# Fitting a nanobody to YabP

The binding site on sporulation protein YabP, from a Clostridiales bacterium, mixes greasy and charged side chains across strands and loops. A binder must cover the greasy ones without stranding charges away from water.

Target sequence, possibly a single domain: MNTENIKEHSISLKDRSKAALSGILSIDGFDENNIVMRTCNGGLTIQGSGLHIDRFDSVTGDMTISGTVDAIVYFEVRKSGKKTLFGGKRG

Starting nanobody: QVQLVESGGGSVQAGGSLRLSCAASGNTSSIKFMGWFRQAPGKEREGVAALNTGSGRTYYADSVKGRFTVSLDNAKNTVYLQMNSLKPEDTALYYCAATRMQISSEVNVELLMSYWGQGTQVTVSA

This is the structural model for those sequences.
Amino acid sequence: MNTENIKEHSISLKDRSKAALSGILSIDGFDENNIVMRTCNGGLTIQGSGLHIDRFDSVTGDMTISGTVDAIVYFEVRKSGKKTLFGGKRG
Amino acid sequence: QVQLVESGGGSVQAGGSLRLSCAASGNTSSIKFMGWFRQAPGKEREGVAALNTGSGRTYYADSVKGRFTVSLDNAKNTVYLQMNSLKPEDTALYYCAATRMQISSEVNVELLMSYWGQGTQVTVSA
Repeated sequence: MNTENIKEHSISLKDRSKAALSGILSIDGFDENNIVMRTCNGGLTIQGSGLHIDRFDSVTGDMTISGTVDAIVYFEVRKSGKKTLFGGKRG
Repeated sequence: QVQLVESGGGSVQAGGSLRLSCAASGNTSSIKFMGWFRQAPGKEREGVAALNTGSGRTYYADSVKGRFTVSLDNAKNTVYLQMNSLKPEDTALYYCAATRMQISSEVNVELLMSYWGQGTQVTVSA
């Protein structure tokens, strides 16, 4: 019995300044203007200013974000077989 | 806000060497990651080599390890790609790219790049 599978994704956005998210699988990258991540329902970018990831629980998939949110953008993750080709650091 | 200009491309016989340069201008202090991508005709663009501008850590595609070296001159805001032992399969349009984002995953690194140069052609003949 595996109750830890993340199956549902949600966003609750308060005052365009605080977001509570569920169904977050991983973070691809972030800065104060963009947070790019993967959800169980596809890729997601939060765009804005002063963005900060306040908490991310990778086991539950729960996340909170603060800042000024300008846009919430979903994108399809292409399954072309292409992935990053960067390996570990070379000394 | 950031402009990237590549130079140093050209034609060379297999086994030869070339050195690519990418000069960054504008608000360059915010850049956290810089690197090189390439696209051969009829193929998807792929990552070649990159570095984290803060730690100096470098990254290479398996196909170029031991032959290519990426480096950064912070004083000139210029990243270099030294390409040695070139092979015909290295023929491609080479792009410099950069981002302000903290990179947390190897997946879709290309998607995270915010700034791109116009590319410089490298042609390696047998």

Every structure here, and every gain, loss or tie, is computed rather than measured. Numbering is sequential along each chain, not by an antibody scheme. Each design mutates the template, the best nanobody so far, which stays unless a replacement is stated.

## Design 1

Problem: Binder T58, in CDR2, only grazes target R90. How does T58→P affect predicted binding?

Solution: It probably matches the template. Proline makes no lasting contact, suggesting a peripheral position.

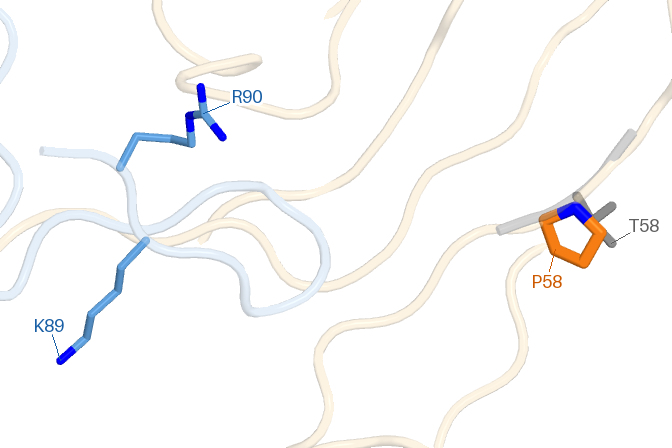
T58→P near target K89 and R90, with the old side chain gray, the new one orange and target residues blue. In every panel, a dashed line is a polar contact in that particular model; some don't hold up in repeat predictions, and the text doesn't count them.

## Design 2

Problem: In CDR3, S105 forms a backbone hydrogen bond with target D28, N108 brushes target R38 and T84, and L111 rests on target F75. Does the S105→K, N108→W, L111→I variant retain less predicted affinity?

Solution: Yes, it retains less. No reliable pose emerges, so the cause is unclear.

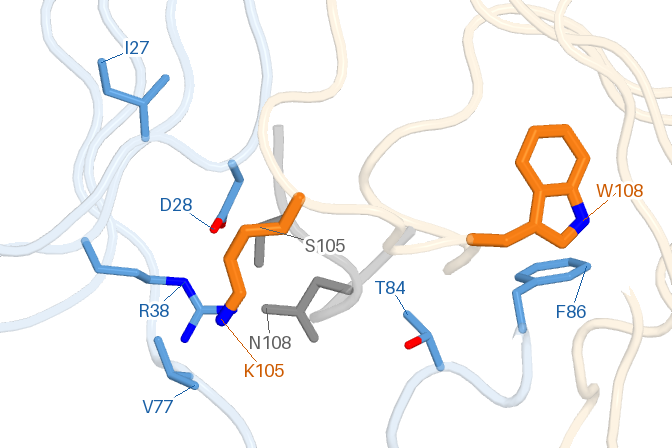
N108→W and S105→K overlaid on the template's pose, near target D28, R38 and T84.

## Design 3

Problem: Binder M101, in CDR3, nestles against target F30, D31, N34 and V36. Is predicted binding worse or better with M101→D?

Solution: Worse, with no dependable pose. A short carboxylate probably suits neither the greasy side chains nor the like-charged D31.

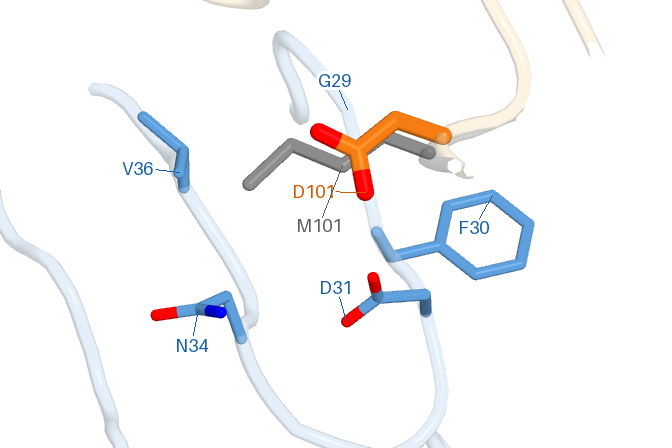
M101→D overlaid on the template's pose, near target F30, D31, N34 and V36.

## Design 4

Problem: In CDR3, N108 skims target R38 and T84, V109 skims target F86, and E110 has no steady partner. How do N108→Q, V109→A and E110→P affect predicted binding?

Solution: The design probably underperforms the template, and its placement is uncertain. Proline may distort the loop, but no mutation is isolated.

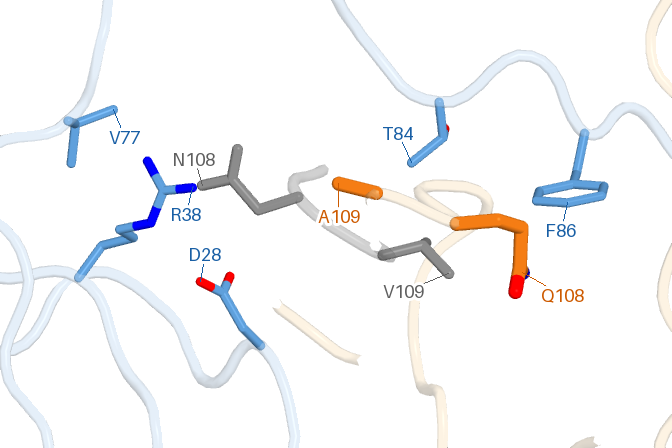
N108→Q and V109→A overlaid on the template's pose, near target R38, T84 and F86.

## Design 5

Problem: Binder V107, in CDR3, lightly touches target D28, R38 and T84. Does V107→Y lower predicted affinity?

Solution: No, it stays about the same. Tyrosine merely brushes target D28 and K83, so its ring apparently adds little.

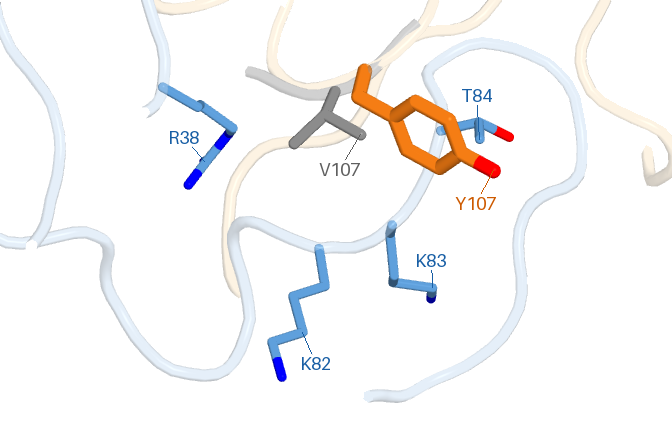
V107→Y near target R38, K83 and T84.

## Design 6

Problem: Binder M101 covers target F30, D31, N34 and V36. S104 touches target I27 and, like S105, bonds to target D28's backbone. Is predicted binding worse or better with M101→K, S104→V and S105→F?

Solution: Worse, without a trustworthy pose. Charge at 101 is again a suspect, though the other mutations may contribute.

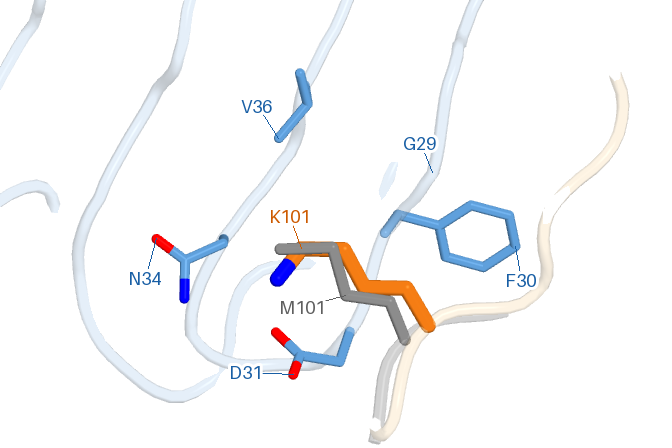
M101→K overlaid on the template's pose, near target F30, D31 and V36.

## Design 7

Problem: Binder S105 bonds to target D28's backbone, V107 grazes target D28, R38 and T84, and L111 meets target F75. How do S105→T, V107→G and L111→R affect predicted binding?

Solution: The design probably outperforms the template, and replaces it. T105 keeps the bond and adds packing against D28, G107 grazes target F86, and R111 still meets F75. Binder E106 stops packing against target T84. Threonine's strand preference and arginine's affinity for aromatic rings could both help, but credit cannot be divided.

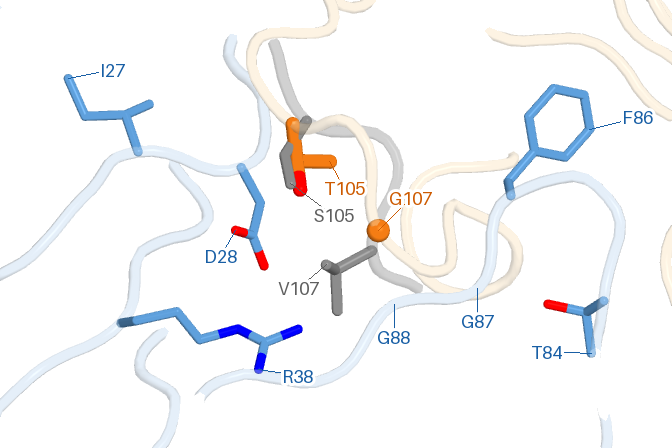
S105→T and V107→G near target D28, T84 and F86.

## Design 8

Problem: Binder R100 now makes a salt bridge with target E32 and a hydrogen bond with target N33. T105 holds target D28, and E106 skims target F86 and G87. Does the R100→G, T105→E, E106→K variant retain less predicted affinity?

Solution: Yes, and the pose shifts. G100 only grazes target D31, E105 only grazes target L85, and K106 has no steady partner. Losing both the salt bridge and the D28 bond plausibly hurts.

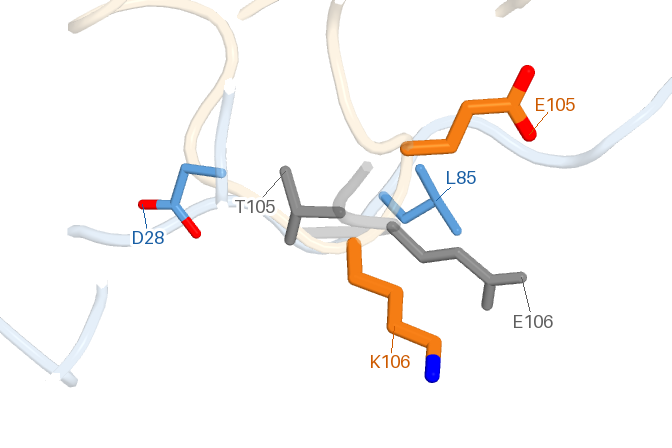
T105→E and E106→K near target D28 and L85.

## Design 9

Problem: Binder G107 brushes target F86, V109 presses against it, and L112, also in CDR3, covers target D28, G29 and V36. Is predicted binding worse or better with G107→S, V109→F and L112→D?

Solution: Far worse, with no reliable pose. Burying aspartate beside D28 is one likely cost, though it is not tested alone.

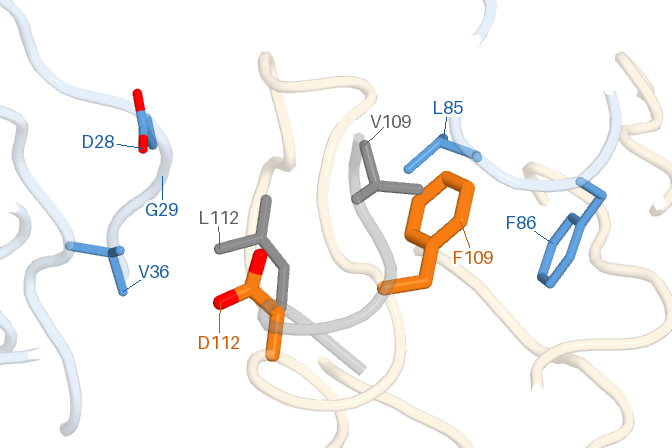
L112→D and V109→F near target D28, V36 and F86.

## Design 10

Problem: Binder S104 and T105 bond to target D28's backbone, while E106 skims target F86 and G87. How do S104→I, T105→Y and E106→N affect predicted binding?

Solution: The design probably underperforms the template. Both bonds survive, I104 meets target I27 and F30, Y105 reaches target R38, and N106 reaches target R90. These added contacts leave the decline unexplained.

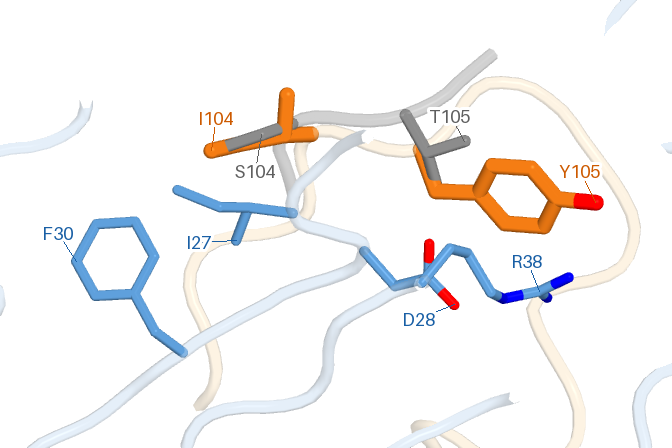
S104→I and T105→Y near target I27, D28, F30 and R38.

## Design 11

Problem: Binder S104 bonds to target D28's backbone, R111 lies against target F75, and L112 covers target D28, G29 and V36. Does the S104→T, R111→S, L112→M variant retain less predicted affinity?

Solution: Yes, it retains less. T104 adds hydrogen bonds to the backbone of target I27 and D28, but S111 leaves F75 and M112 misses G29. The lost packing may outweigh the new bonds.

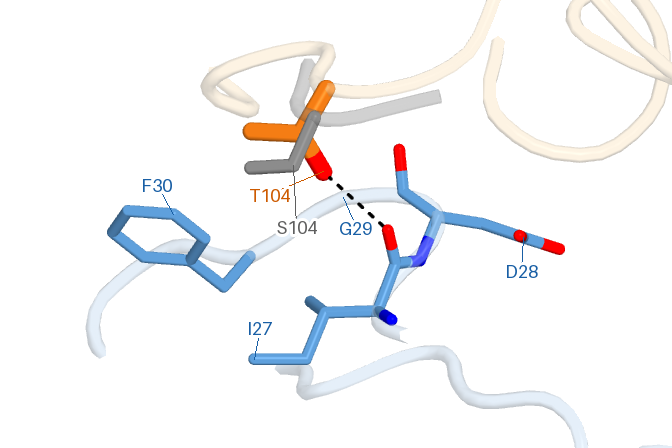
S104→T near target I27, D28 and F30.

## Design 12

Problem: Binder F33, in CDR1, leans on target F86. Is predicted binding worse or better with F33→W?

Solution: Worse. Tryptophan keeps no steady contact, perhaps because its larger ring fits poorly here.

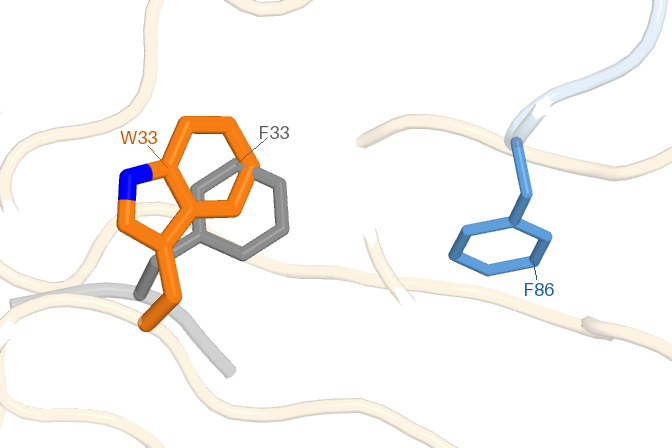
F33→W near target F86.

## Design 13

Problem: Binder R111 lies against target F75. How does R111→D affect predicted binding?

Solution: It probably underperforms the template. Aspartate loses F75, the pose shifts, and binder T105 loses its backbone bond to target D28. A short acid seems a poor partner for this ring.

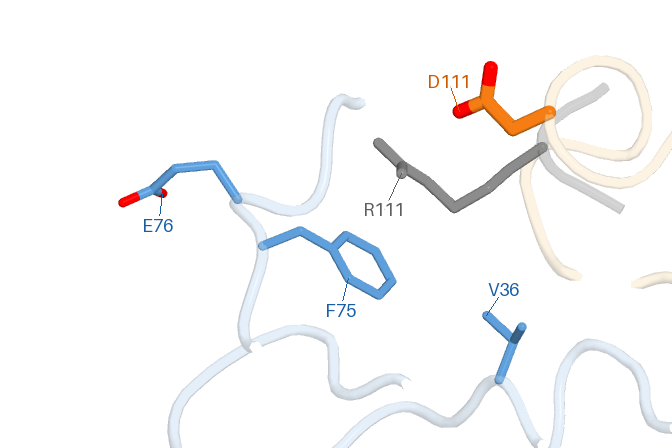
R111→D near target V36, F75 and E76.

## Design 14

Problem: Binder F33 and V109 rest on target F86, and A50, in CDR2, grazes target L85. Does the F33→V, A50→S, V109→S variant retain less predicted affinity?

Solution: Yes, far less. V33 loses contact, S50 meets F86, and S109 bonds to the backbone of target L85, F86 and G87. The pose shifts and binder T105 loses its bond to target D28, so gripping the loop may compromise the strand pairing.

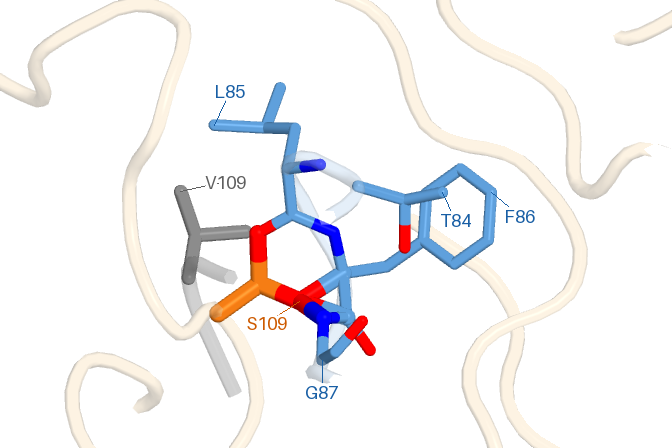
V109→S near target L85, F86 and G87.

## Design 15

Problem: Binder S104 makes a backbone bond with target D28. Is predicted binding worse or better with S104→D?

Solution: Worse. The bond persists, but the new charge probably sits badly near acidic D28 and greasy target I27 and F30.

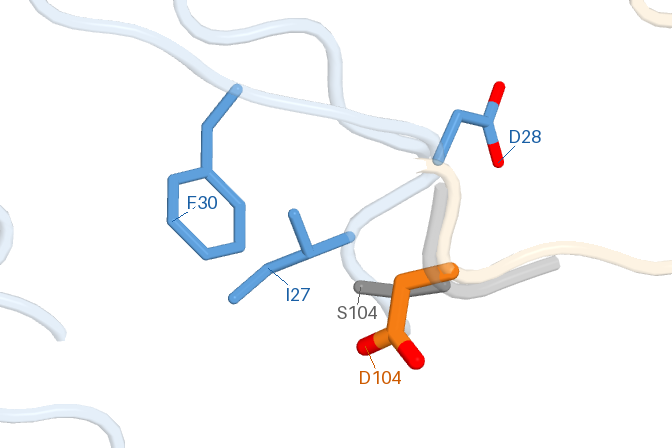
S104→D near target I27, D28 and F30.

## Design 16

Problem: Binder L112 covers target D28, G29 and V36. How does L112→I affect predicted binding?

Solution: It probably underperforms the template by a wide margin. Isoleucine touches the same residues, and binder S104 and N108 gain hydrogen bonds, but binder T105 releases D28 and R100 releases target N33. Branching closer to the backbone may displace the loop.

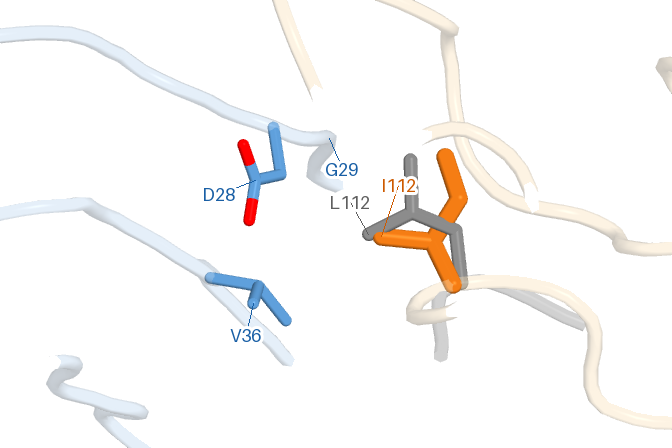
L112→I near target D28, G29 and V36.

## Design 17

Problem: Binder S104 pairs with target D28 through its backbone. Does S104→L lower predicted affinity?

Solution: No, it raises it, and this design becomes the template. Leucine keeps the bond and packs against target I27 and F30, likely shielding their greasy surface. Isoleucine reaches both in design 10 without a gain, but it has a different shape and accompanying mutations.

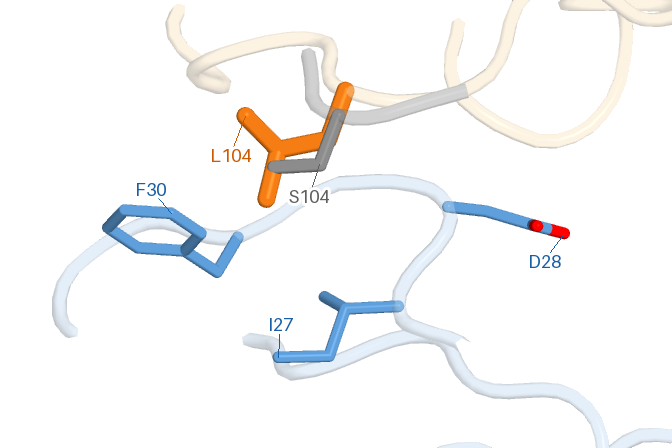
S104→L near target I27, D28 and F30.

## Design 18

Problem: Binder R111 still rests on target F75. Is predicted binding worse or better with R111→E?

Solution: Far worse. Glutamate leaves F75 and only grazes target R78. Binder Y59 loses target L85, and L112 loses target G29. With design 13, this suggests that acids suit neither F75 nor its neighbor E76.

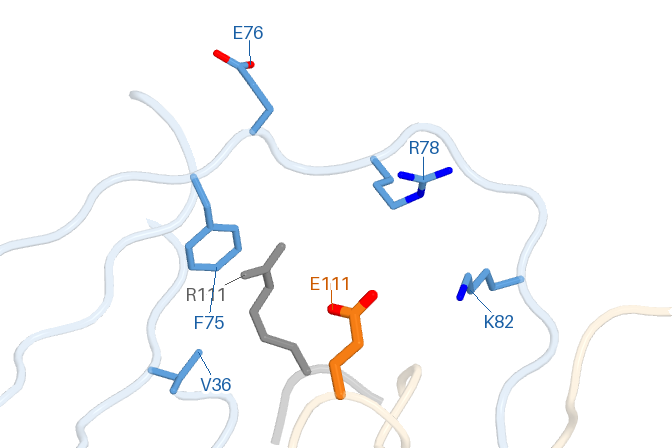
R111→E near target F75, E76 and R78.

## Design 19

Problem: Binder F33 now lacks a steady partner, L104 covers target I27 and F30 while bonding to D28, and R111 meets target F75. How do F33→Y, L104→I and R111→V affect predicted binding?

Solution: The design probably falls far below the template. Y33 reaches target F86, while I104 and V111 keep their predecessors' partners, so the contacts do not explain the drop.

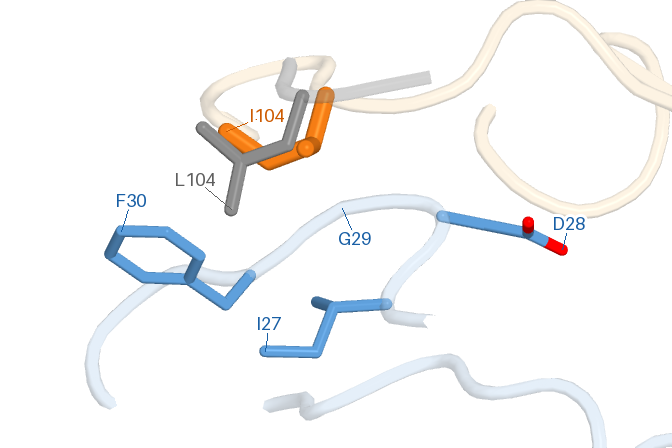
L104→I near target I27, D28 and F30.

## What this target wants

Design 17 is the best overall, carrying S105→T, V107→G, L111→R and S104→L. It is predicted to bind far better than the starting nanobody, with a moderately confident interface.

Final sequence: QVQLVESGGGSVQAGGSLRLSCAASGNTSSIKFMGWFRQAPGKEREGVAALNTGSGRTYYADSVKGRFTVSLDNAKNTVYLQMNSLKPEDTALYYCAATRMQILTEGNVERLMSYWGQGTQVTVSA

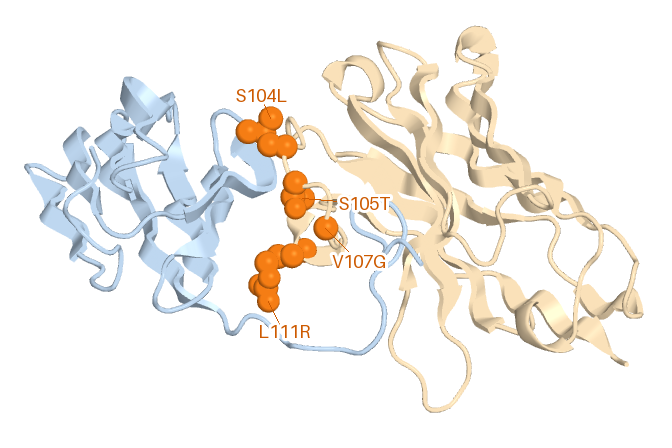
The final complex, with the target pale blue, the binder pale orange and side chains that differ from the start as orange spheres.

The predictions favor a CDR3 that pairs with the target's backbone, through binder Q102 at target F30 and binder L104 and T105 at target D28. Nonpolar side chains flank these bonds: methionine at 101 over target F30 and V36, leucine at 104 over target I27 and F30, and leucine at 112 over target G29 and V36.

Binder R100 supplies a salt bridge to target D31 and a hydrogen bond to N33, while R111 covers target F75, though neither arginine's benefit is tested in isolation against a neutral residue. Binder Y59 and V109 rest on the target loop around L85.

The predictions disfavor acids at binder positions 101, 104 and 111, tryptophan at 33, and isoleucine at 112. Extra contacts are no guarantee of a predicted gain, especially when the backbone pairing with target D28 is lost.